# Fitting a nanobody to ribosomal protein uL10

An arginine projects from a helix beside a short, valine-rich strand, placing a positive charge next to a nonpolar patch. This site belongs to our target, large ribosomal subunit protein uL10 from Hydrogenovibrio crunogenus. Every structure and every verdict on binding here is a prediction, not a measurement.

Target sequence: MALNIEDKKAVVEEVSAIIAEAGSMVAAEYRGLTVEQLTELRSKAREANVSVRVVKNTLVRRAVAGTKFEDMAETFSGPLIFAFSGEELGNAARVFKDFSKANEALVVKSLSIGEGVMDASQLAAIAALPTYDEALSKLLYVMKEPVAKVARGLVAIKEQKEAEAA

Starting nanobody: DVQLVESGGGLVQPGGSLRLSCAASGFTFSDFAMGWFRQAPGKEREFIGAIDWDGEETFYAISEKGRFTISRDNSKNTLYLQMNSLRPEDTAVYYCAKLKEMGWFEPDSVLYWGQGTLVTVSS

The predicted pose of the binder on its target:
């Protein structure tokens, strides 16, 4: 009995630790994926520093409670796979968007960048967010352009990171 | 203590069928995904298939597609593996496994292993 409780608490604690460092979260239906497809998805996620978890929805609901992602729990139904990205807000969305194009069994259901729940229609927009390195490269490339334009973009990214850390 | 006790192994002729059982105790069986692995002599432990906590989703290794069926009975805390059309290359020790989560299919992702049951396919 005590070991059962400890294992369940350990899963919630692991997911909670991931959430504490996460800037974005994606939930997707995965019914119909093969072992090989899921292994490929995990490999792509690892390359992009995206954490991928397949655990009971009730444990994820407990892990997101009281966090900036708690509203996503309203969308949790059926067998789901969860992805989390940290500093690079668009990485989880990008990995899942790209994978779902080639693997139709993966169907994005909802996502969040910590400012409420979004549906699949917003996946492409979040997937297109620049990484820090991409934003820095754009700054260097457009040094002949008005600095205020680039600074507004970088401030938006920085504000998301600071809200995420809070 | 978590205990996983496999049974149902034995000698069977090629083309035959066998049903393995795994009796689970020491944890809330219905809270965890479960899996089957096997280890042939001189080889590494390999994934056969997994089933989620309520039996809704299953994954199978491609090599076992269509021949093996994983099921569970949460009221009896028992995991099952139905093996059909057995071949000599299926000879191995078969292990029940308590999984950390669905979707990780390597042996190092297993929380607890059973003791194993030997299946021998030979004429």
């Amino acid at each position: 009995m005590a070991l059962n409780i400890e294992d369940k608490k350990a899963v919630v604690e692991e997911v909670s630790a991931i959430i504490a460092e996460a800037g974005s979260m994606v939930a997707a239906e995965y019914r119909g994926l093969t072992v090989e497809q899921l292994t490929e998805l995990r490999s792509k996620a690892r390359e992009a520093n995206v954490s991928v978890r397949v655990v009971k929805n009730t444990l994820v609901r407990r892990a997101v409670a009281g966090t900036k992602f708690e509203d996503m729990a309203e969308t949790f139904s059926g067998p789901l796979i969860f992805a989390f990205s940290g500093e690079e807000l668009g990485n989880a969305a990008r990995v899942f968007k790209d994978f779902s194009k080639a693997n139709e069994a993966l169907v994005v259901k909802s996502l969040s960048i910590g400012e409420g729940v979004m549906d699949a229609s917003q996946l492409a927009a979040i997937a297109a967010l620049p990484t820090y390195d991409e934003a820095l490269s754009k700054l260097l490339y457009v040094m002949k352009e008005p600095v205020a334009k680039v600074a507004r973009g970088l401030v938006a990214i920085k504000e998301q990171k600071e809200a995420e850390a809070a | 203590d978590v205990q996983l006790v496999e049974s149902g192994g034995g000698l069977v002729q090629p083309g035959g069928s066998l049903r393995l059982s795994c009796a689970a105790s020491g944890f809330t069986f219905s809270d965890f995904a479960m899996g089957w692995f096997r280890q042939a002599p001189g080889k590494e432990r390999e994934f056969i298939g997994a089933i989620d906590w309520d039996g809704e989703e299953t994954f199978y290794a491609i090599s076992e597609k269509g021949r093996f069926t994983i099921s569970r009975d949460n009221s009896k805390n028992t995991l099952y593996l139905q093996m059909n059309s057995l071949r000599p290359e299926d000879t191995a020790v078969y292990y029940c496994a308590k999984l950390k989560e669905m979707g990780w299919f390597e042996p190092d992702s297993v929380l607890y292993w059973g003791q194993g049951t030997l299946v021998t396919v030979s004429s």

Residues are numbered sequentially along each chain, without an antibody numbering scheme. Initially, the binder's CDR3 meets that arginine, target Arg42, and the strand around target Val54. CDR2 reaches from target Tyr30 to Lys56, and CDR1 faces the target's N-terminal region. Each mutant is made from the best design so far and ranked against it.

## 1. Trp53 to Asp

Changing binder Trp53 to Asp ranks far worse. This CDR2 tryptophan lies against target Val54, Val55 and Lys56, and the mutant has no reliable pose. Aspartate could complement the lysine, but probably cannot replace the broad nonpolar ring.

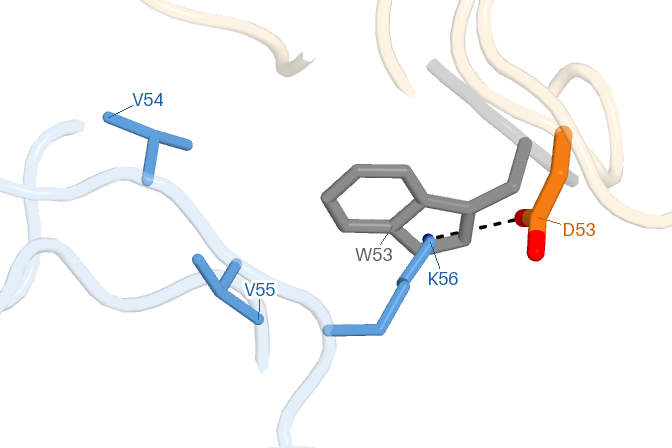
Trp53 to Asp beside target Val54, Val55 and Lys56, with the old side chain gray, the new one orange and target residues blue. Dashes in these pictures mark polar contacts in a single prediction; the description keeps to bonds found in a majority of the models.

## 2. Trp104 to Glu

With Trp104 changed to Glu in CDR3, the binder ranks slightly worse. Both side chains rest on target Arg42, and glutamate adds a salt bridge. Meanwhile, CDR1 loses backbone hydrogen bonds to target Asn4 and Lys56, which may offset the gains.

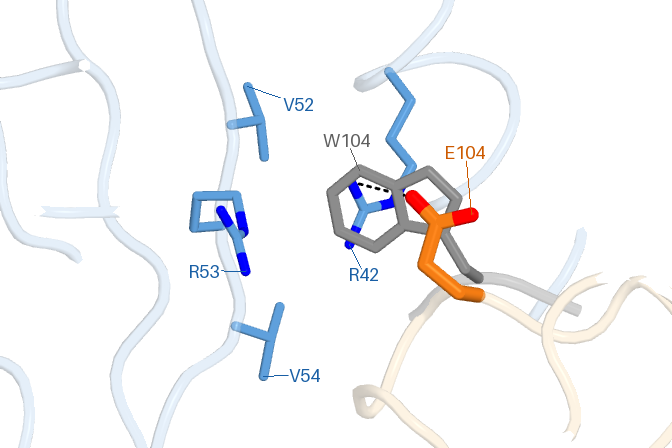
Trp104 to Glu near target Arg42, Arg53 and Val54.

## 3. Trp53 to Asp, Glu57 to Phe, Phe59 to Met

Combining Trp53 to Asp, Glu57 to Phe and Phe59 to Met in CDR2 ranks far worse. No dependable pose remains. Previously, binder Glu57 paired with target Arg31, while Phe59 covered target Tyr30, Val35 and Leu38. Asp53 alone already loses the pose, so the other substitutions cannot be judged.

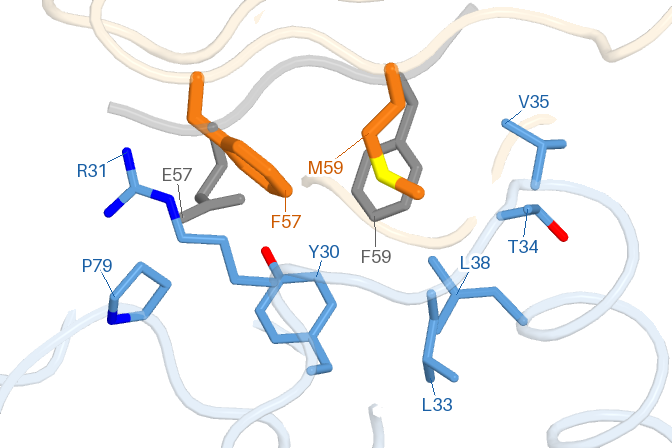
Phe59 to Met and Glu57 to Phe near target Tyr30, Arg31, Val35 and Pro79.

## 4. Glu101 to Asp

Shortening binder Glu101 to Asp ranks better. This CDR3 acid keeps its salt bridge to target Arg53 and its hydrogen bond to the target Val54 backbone, and adds a bridge to target Arg42. Sharing a carboxylate between two arginines plausibly helps, although glutamate also reaches both in mutant 2. Asp101 is carried forward.

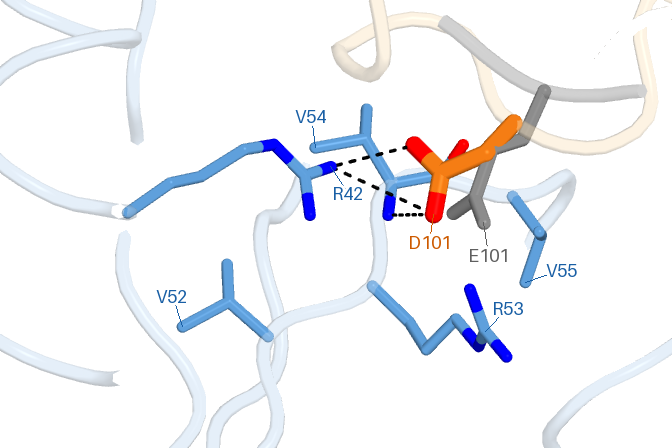
Glu101 to Asp with target Arg42, Arg53 and Val54.

## 5. Asp31 to Trp

The CDR1 substitution Asp31 to Trp ranks far worse. Aspartate touches target Lys8 and pairs with target Lys56, whereas the mutant cannot be placed with confidence. The large ring may not fit between these lysines.

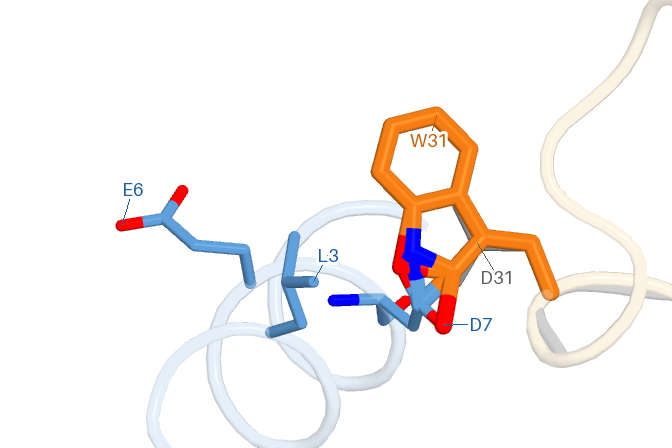
Asp31 to Trp near target Leu3, Glu6 and Asp7, with the old binder overlaid on the new pose.

## 6. Ser30 to Trp

Next door in CDR1, Ser30 to Trp ranks worse. The backbone hydrogen bond to target Lys56 survives, and the ring finds no partner of its own. The binder even gains contacts with target Leu3 and Asn4, so the contacts leave the decline unexplained.

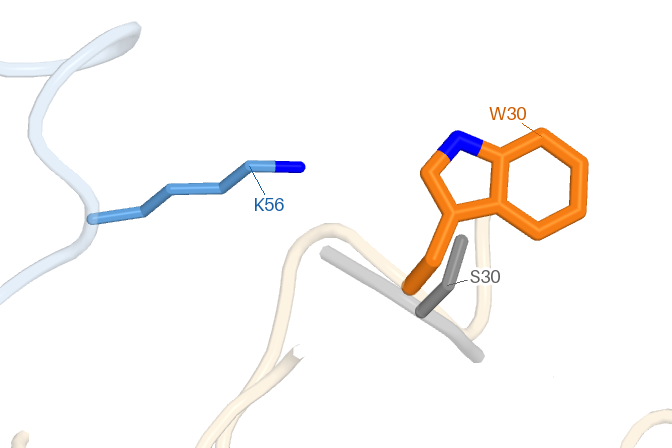
Ser30 to Trp beside target Lys56.

## 7. Ser30 to Asp, Glu57 to Val, Met102 to Leu

Together, Ser30 to Asp, Glu57 to Val and Met102 to Leu make the binder rank far better. Asp30 retains the backbone bond to target Lys56. In CDR2, Val57 gives up the salt bridge to target Arg31 but stays against target Tyr30 and Pro79. In CDR3, Leu102 keeps its backbone pairing with target Val54 and also reaches target Tyr30.

Nonpolar packing around that tyrosine may contribute, as may an added acid near the lysine, but no single substitution can take the credit. All three are kept.

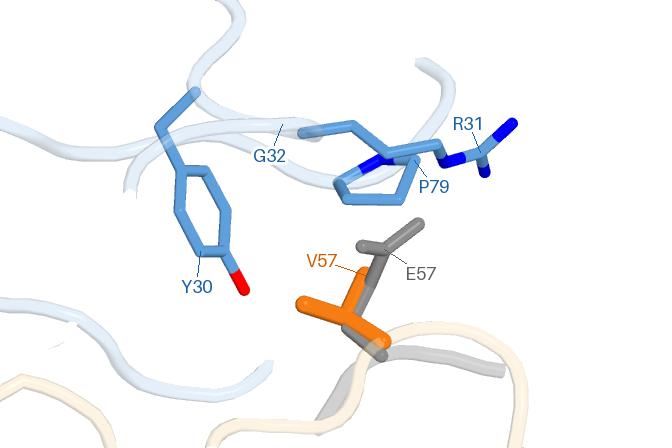
Glu57 to Val with target Tyr30, Arg31 and Pro79.

## 8. Asp31 to Ser

Changing binder Asp31 to Ser ranks slightly better. Salt bridges to target Lys8 and Lys56 disappear, leaving serine resting against the former. Exposed charge pairs often yield little after the cost of shedding water, so small size may matter more here. Ser31 joins the best design so far.

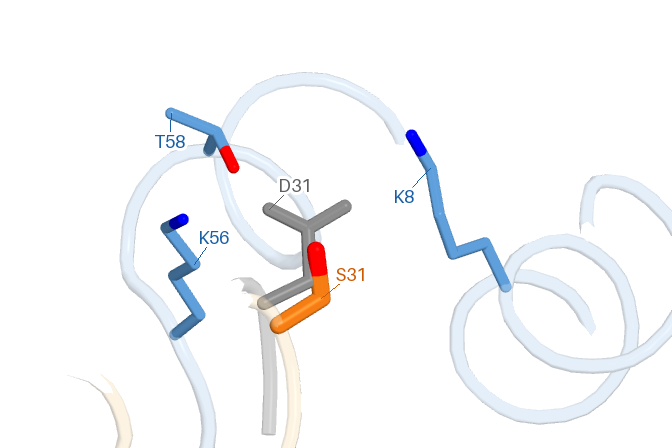
Asp31 to Ser near target Lys8, Lys56 and Thr58.

## 9. Trp53 to Tyr

An aromatic exchange in CDR2, Trp53 to Tyr, ranks far worse. Tyrosine still touches target Lys56, but leaves target Val54 and Val55 for Pro79 and a hydrogen bond to the Leu80 backbone. Binder Phe32 also loses target Asp7 and Val11. Covering the valines appears to need tryptophan's larger ring.

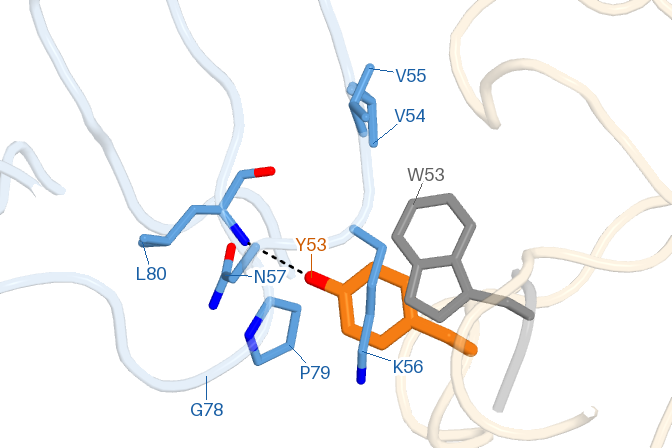
Trp53 to Tyr among target Val54, Val55, Lys56, Pro79 and Leu80.

## 10. Ser31 to Asp, Glu56 to Asp, Trp104 to Gly

The binder ranks about the same with Ser31 to Asp, Glu56 to Asp and Trp104 to Gly. Asp31 regains its bridges to target Lys8 and Lys56, Asp56 preserves CDR2's bridge to target Arg31, and Gly104 largely loses touch with target Arg42. The ring at 104 seems dispensable in this combination, though opposing effects could cancel. None is retained.

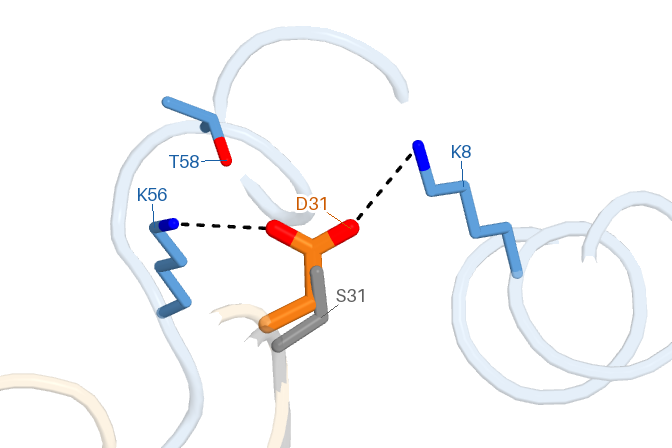
Ser31 to Asp near target Lys8 and Lys56.

## 11. Phe27 to Lys

Substituting CDR1's Phe27 to Lys leaves the ranking essentially unchanged. Phenylalanine only grazes target Asn4 and Asp7, while lysine meets target Met1. This peripheral position probably contributes little, and Phe27 stays.

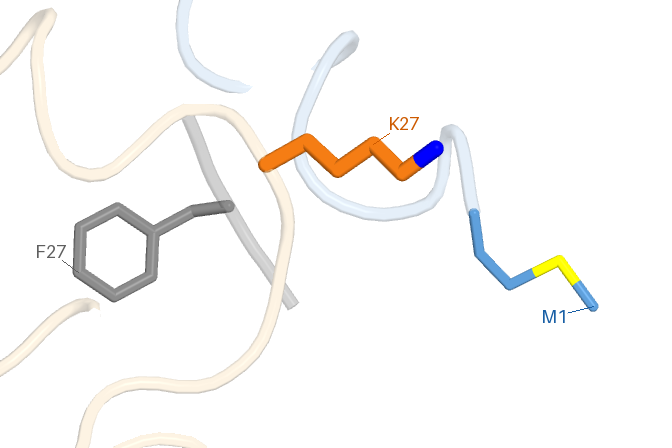
Phe27 to Lys near target Met1, with the old binder overlaid on the new pose.

## 12. Val57 to Ala, Asp101 to Glu, Trp104 to Ser

A binder carrying Val57 to Ala, Asp101 to Glu and Trp104 to Ser ranks far worse. Ala57 keeps target Tyr30 but loses Pro79, and Ser104 hardly reaches target Arg42. Glu101 still bridges both arginines, while binder Glu56 loses its bridge to target Arg31. Thinner packing in two loops is a plausible cause, but the effects cannot be separated.

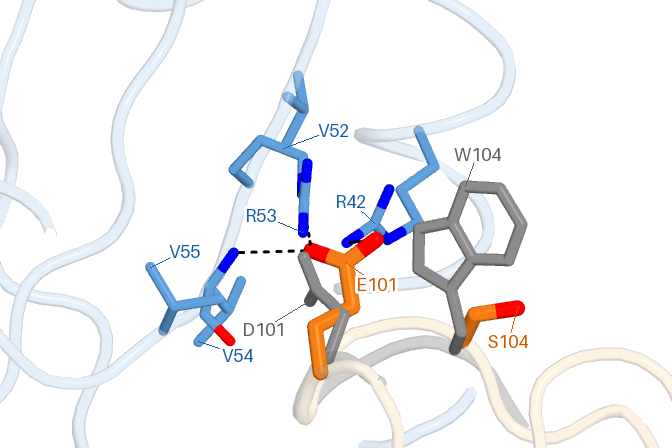
Asp101 to Glu and Trp104 to Ser with target Arg42, Arg53 and Val54.

## 13. Phe32 to Glu

In CDR1, Phe32 to Glu ranks worse. The ring lies along a helix, on target Asp7, Lys8 and Val11, which glutamate scarcely engages. An acid probably suits neither the nonpolar valine nor the like-charged aspartate. Binder Lys100 also loses its salt bridge to target Glu14.

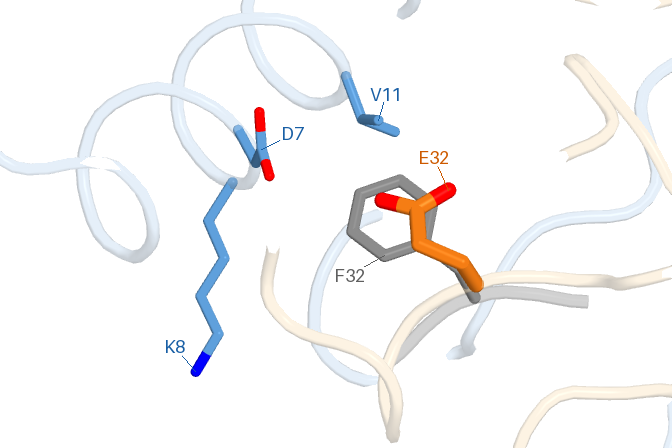
Phe32 to Glu beside target Asp7, Lys8 and Val11.

## 14. Asp30 to Ser, Glu56 to Asp, Asp101 to Glu

After Asp30 to Ser, Glu56 to Asp and Asp101 to Glu, the binder ranks worse. Ser30 keeps the backbone bond to target Lys56, and both acids keep their arginine partners. Packing is lost between Glu101 and target Val54, and between framework Ile62 and target Glu36. These modest changes do not clearly explain the result.

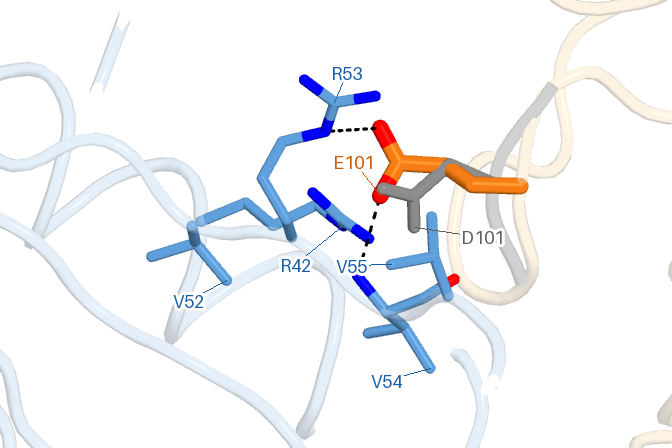
Asp101 to Glu near target Arg42, Arg53 and Val54.

## 15. Asp101 to Ile

Changing binder Asp101 to Ile ranks far worse. Isoleucine touches target Arg53 but forms neither salt bridge nor the hydrogen bond to target Val54. Neighboring binder Leu102 loses its backbone pairing too. A nonpolar group apparently leaves this charged spot unsatisfied.

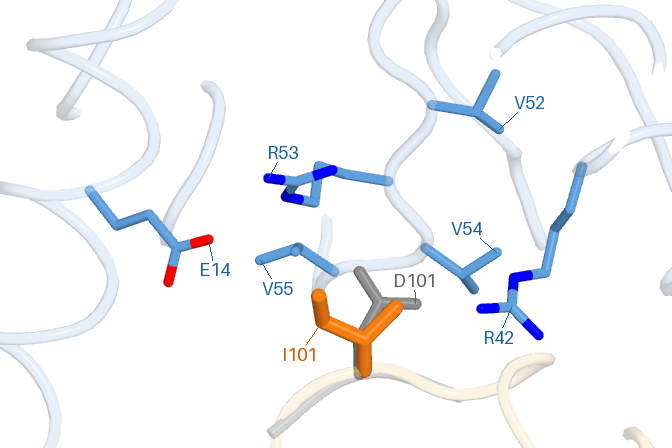
Asp101 to Ile with target Glu14, Arg42, Arg53 and Val54.

## 16. Asp101 to Glu

On its own, binder Asp101 to Glu ranks about level. Both arginine bridges and the hydrogen bond to target Val54 persist, although Leu102's backbone pairing is lost. Charge thus seems more important than length, and aspartate's advantage in mutant 4 may depend on its surroundings. This substitution alone is also unlikely to explain mutants 12 and 14. Asp101 stays.

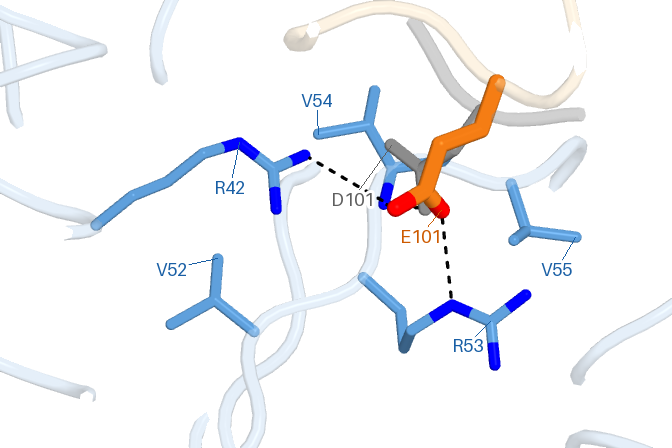
Asp101 to Glu beside target Arg42, Arg53 and Val54.

## 17. Phe59 to Val, Lys100 to His, Asp101 to Phe

The combination of Phe59 to Val, Lys100 to His and Asp101 to Phe ranks far worse. No trustworthy pose emerges. The binder gives up its ring on target Tyr30, Val35 and Leu38, its lysine opposite target Glu14, and its acid between the arginines. Mutant 15 suggests that the last loss could suffice.

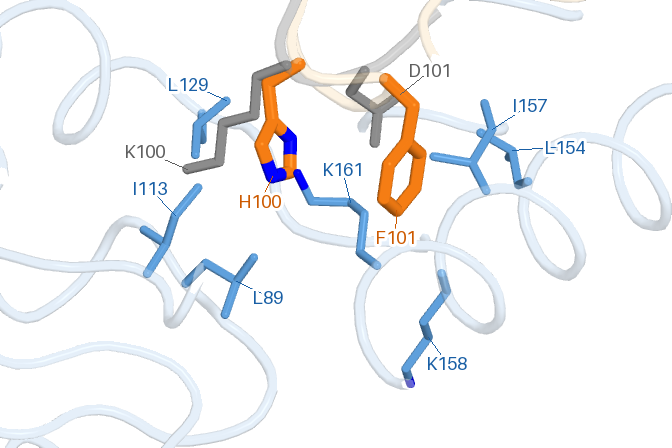
Asp101 to Phe and Lys100 to His near target Leu89, Leu154 and Ile157, with the old binder overlaid on the new pose.

## 18. Gly26 to Leu

Gly26 to Leu in CDR1 makes no appreciable difference to the ranking. Glycine only brushes target Asn4, and leucine similarly skims target Leu3 and Asn4. The added bulk seems to find little to rest on, and Gly26 remains.

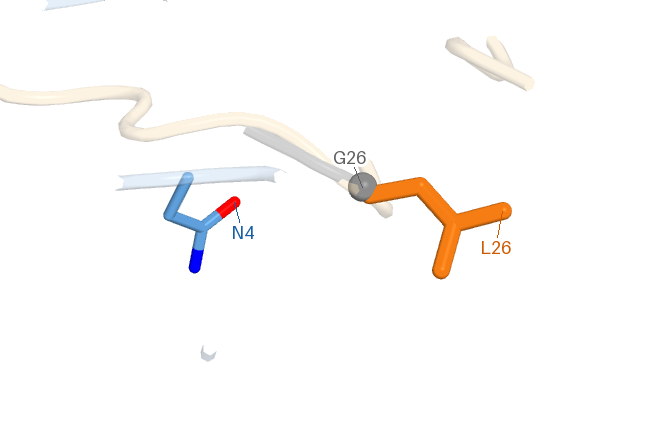
Gly26 to Leu near target Asn4.

## The resulting design and what the target wants

The best design overall is mutant 8, carrying Ser30 to Asp, Asp31 to Ser, Glu57 to Val, Glu101 to Asp and Met102 to Leu. It ranks far better than the starting nanobody, and its interface is confidently predicted.

Final sequence: DVQLVESGGGLVQPGGSLRLSCAASGFTFDSFAMGWFRQAPGKEREFIGAIDWDGEVTFYAISEKGRFTISRDNSKNTLYLQMNSLRPEDTAVYYCAKLKDLGWFEPDSVLYWGQGTLVTVSS

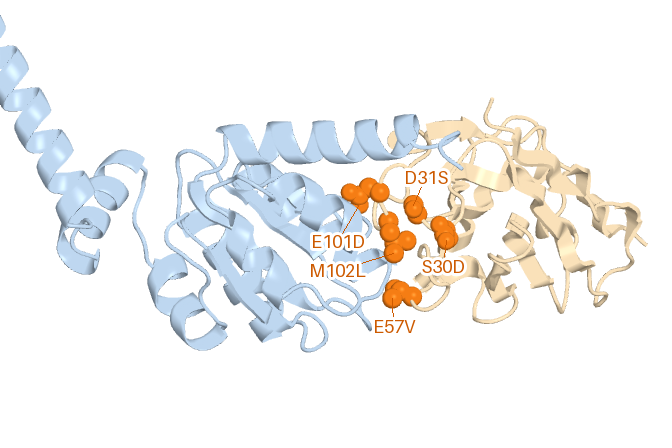
The final complex, with the target pale blue, the binder pale orange and side chains that differ from the start as orange spheres.

The predictions favor an acid at binder position 101, between target Arg42 and Arg53, and tryptophan at 53, across target Val54, Val55 and Lys56. They also favor binder Phe32 against the target's N-terminal helix and a small residue at 31. Binder Asp30, Val57 and Leu102 are favored as a group, with the latter two packing on target Tyr30. Binder Phe59 adds nonpolar coverage, while Glu56 and Lys100 pair with target Arg31 and Glu14, though none of these three is tested alone.

The same predictions argue against tryptophan at binder positions 30 and 31, an acid at 32, a smaller side chain at 53 and a nonpolar one at 101. Extra salt bridges do not reliably improve predicted binding, and the substitutions tried at peripheral positions 26 and 27 offer little.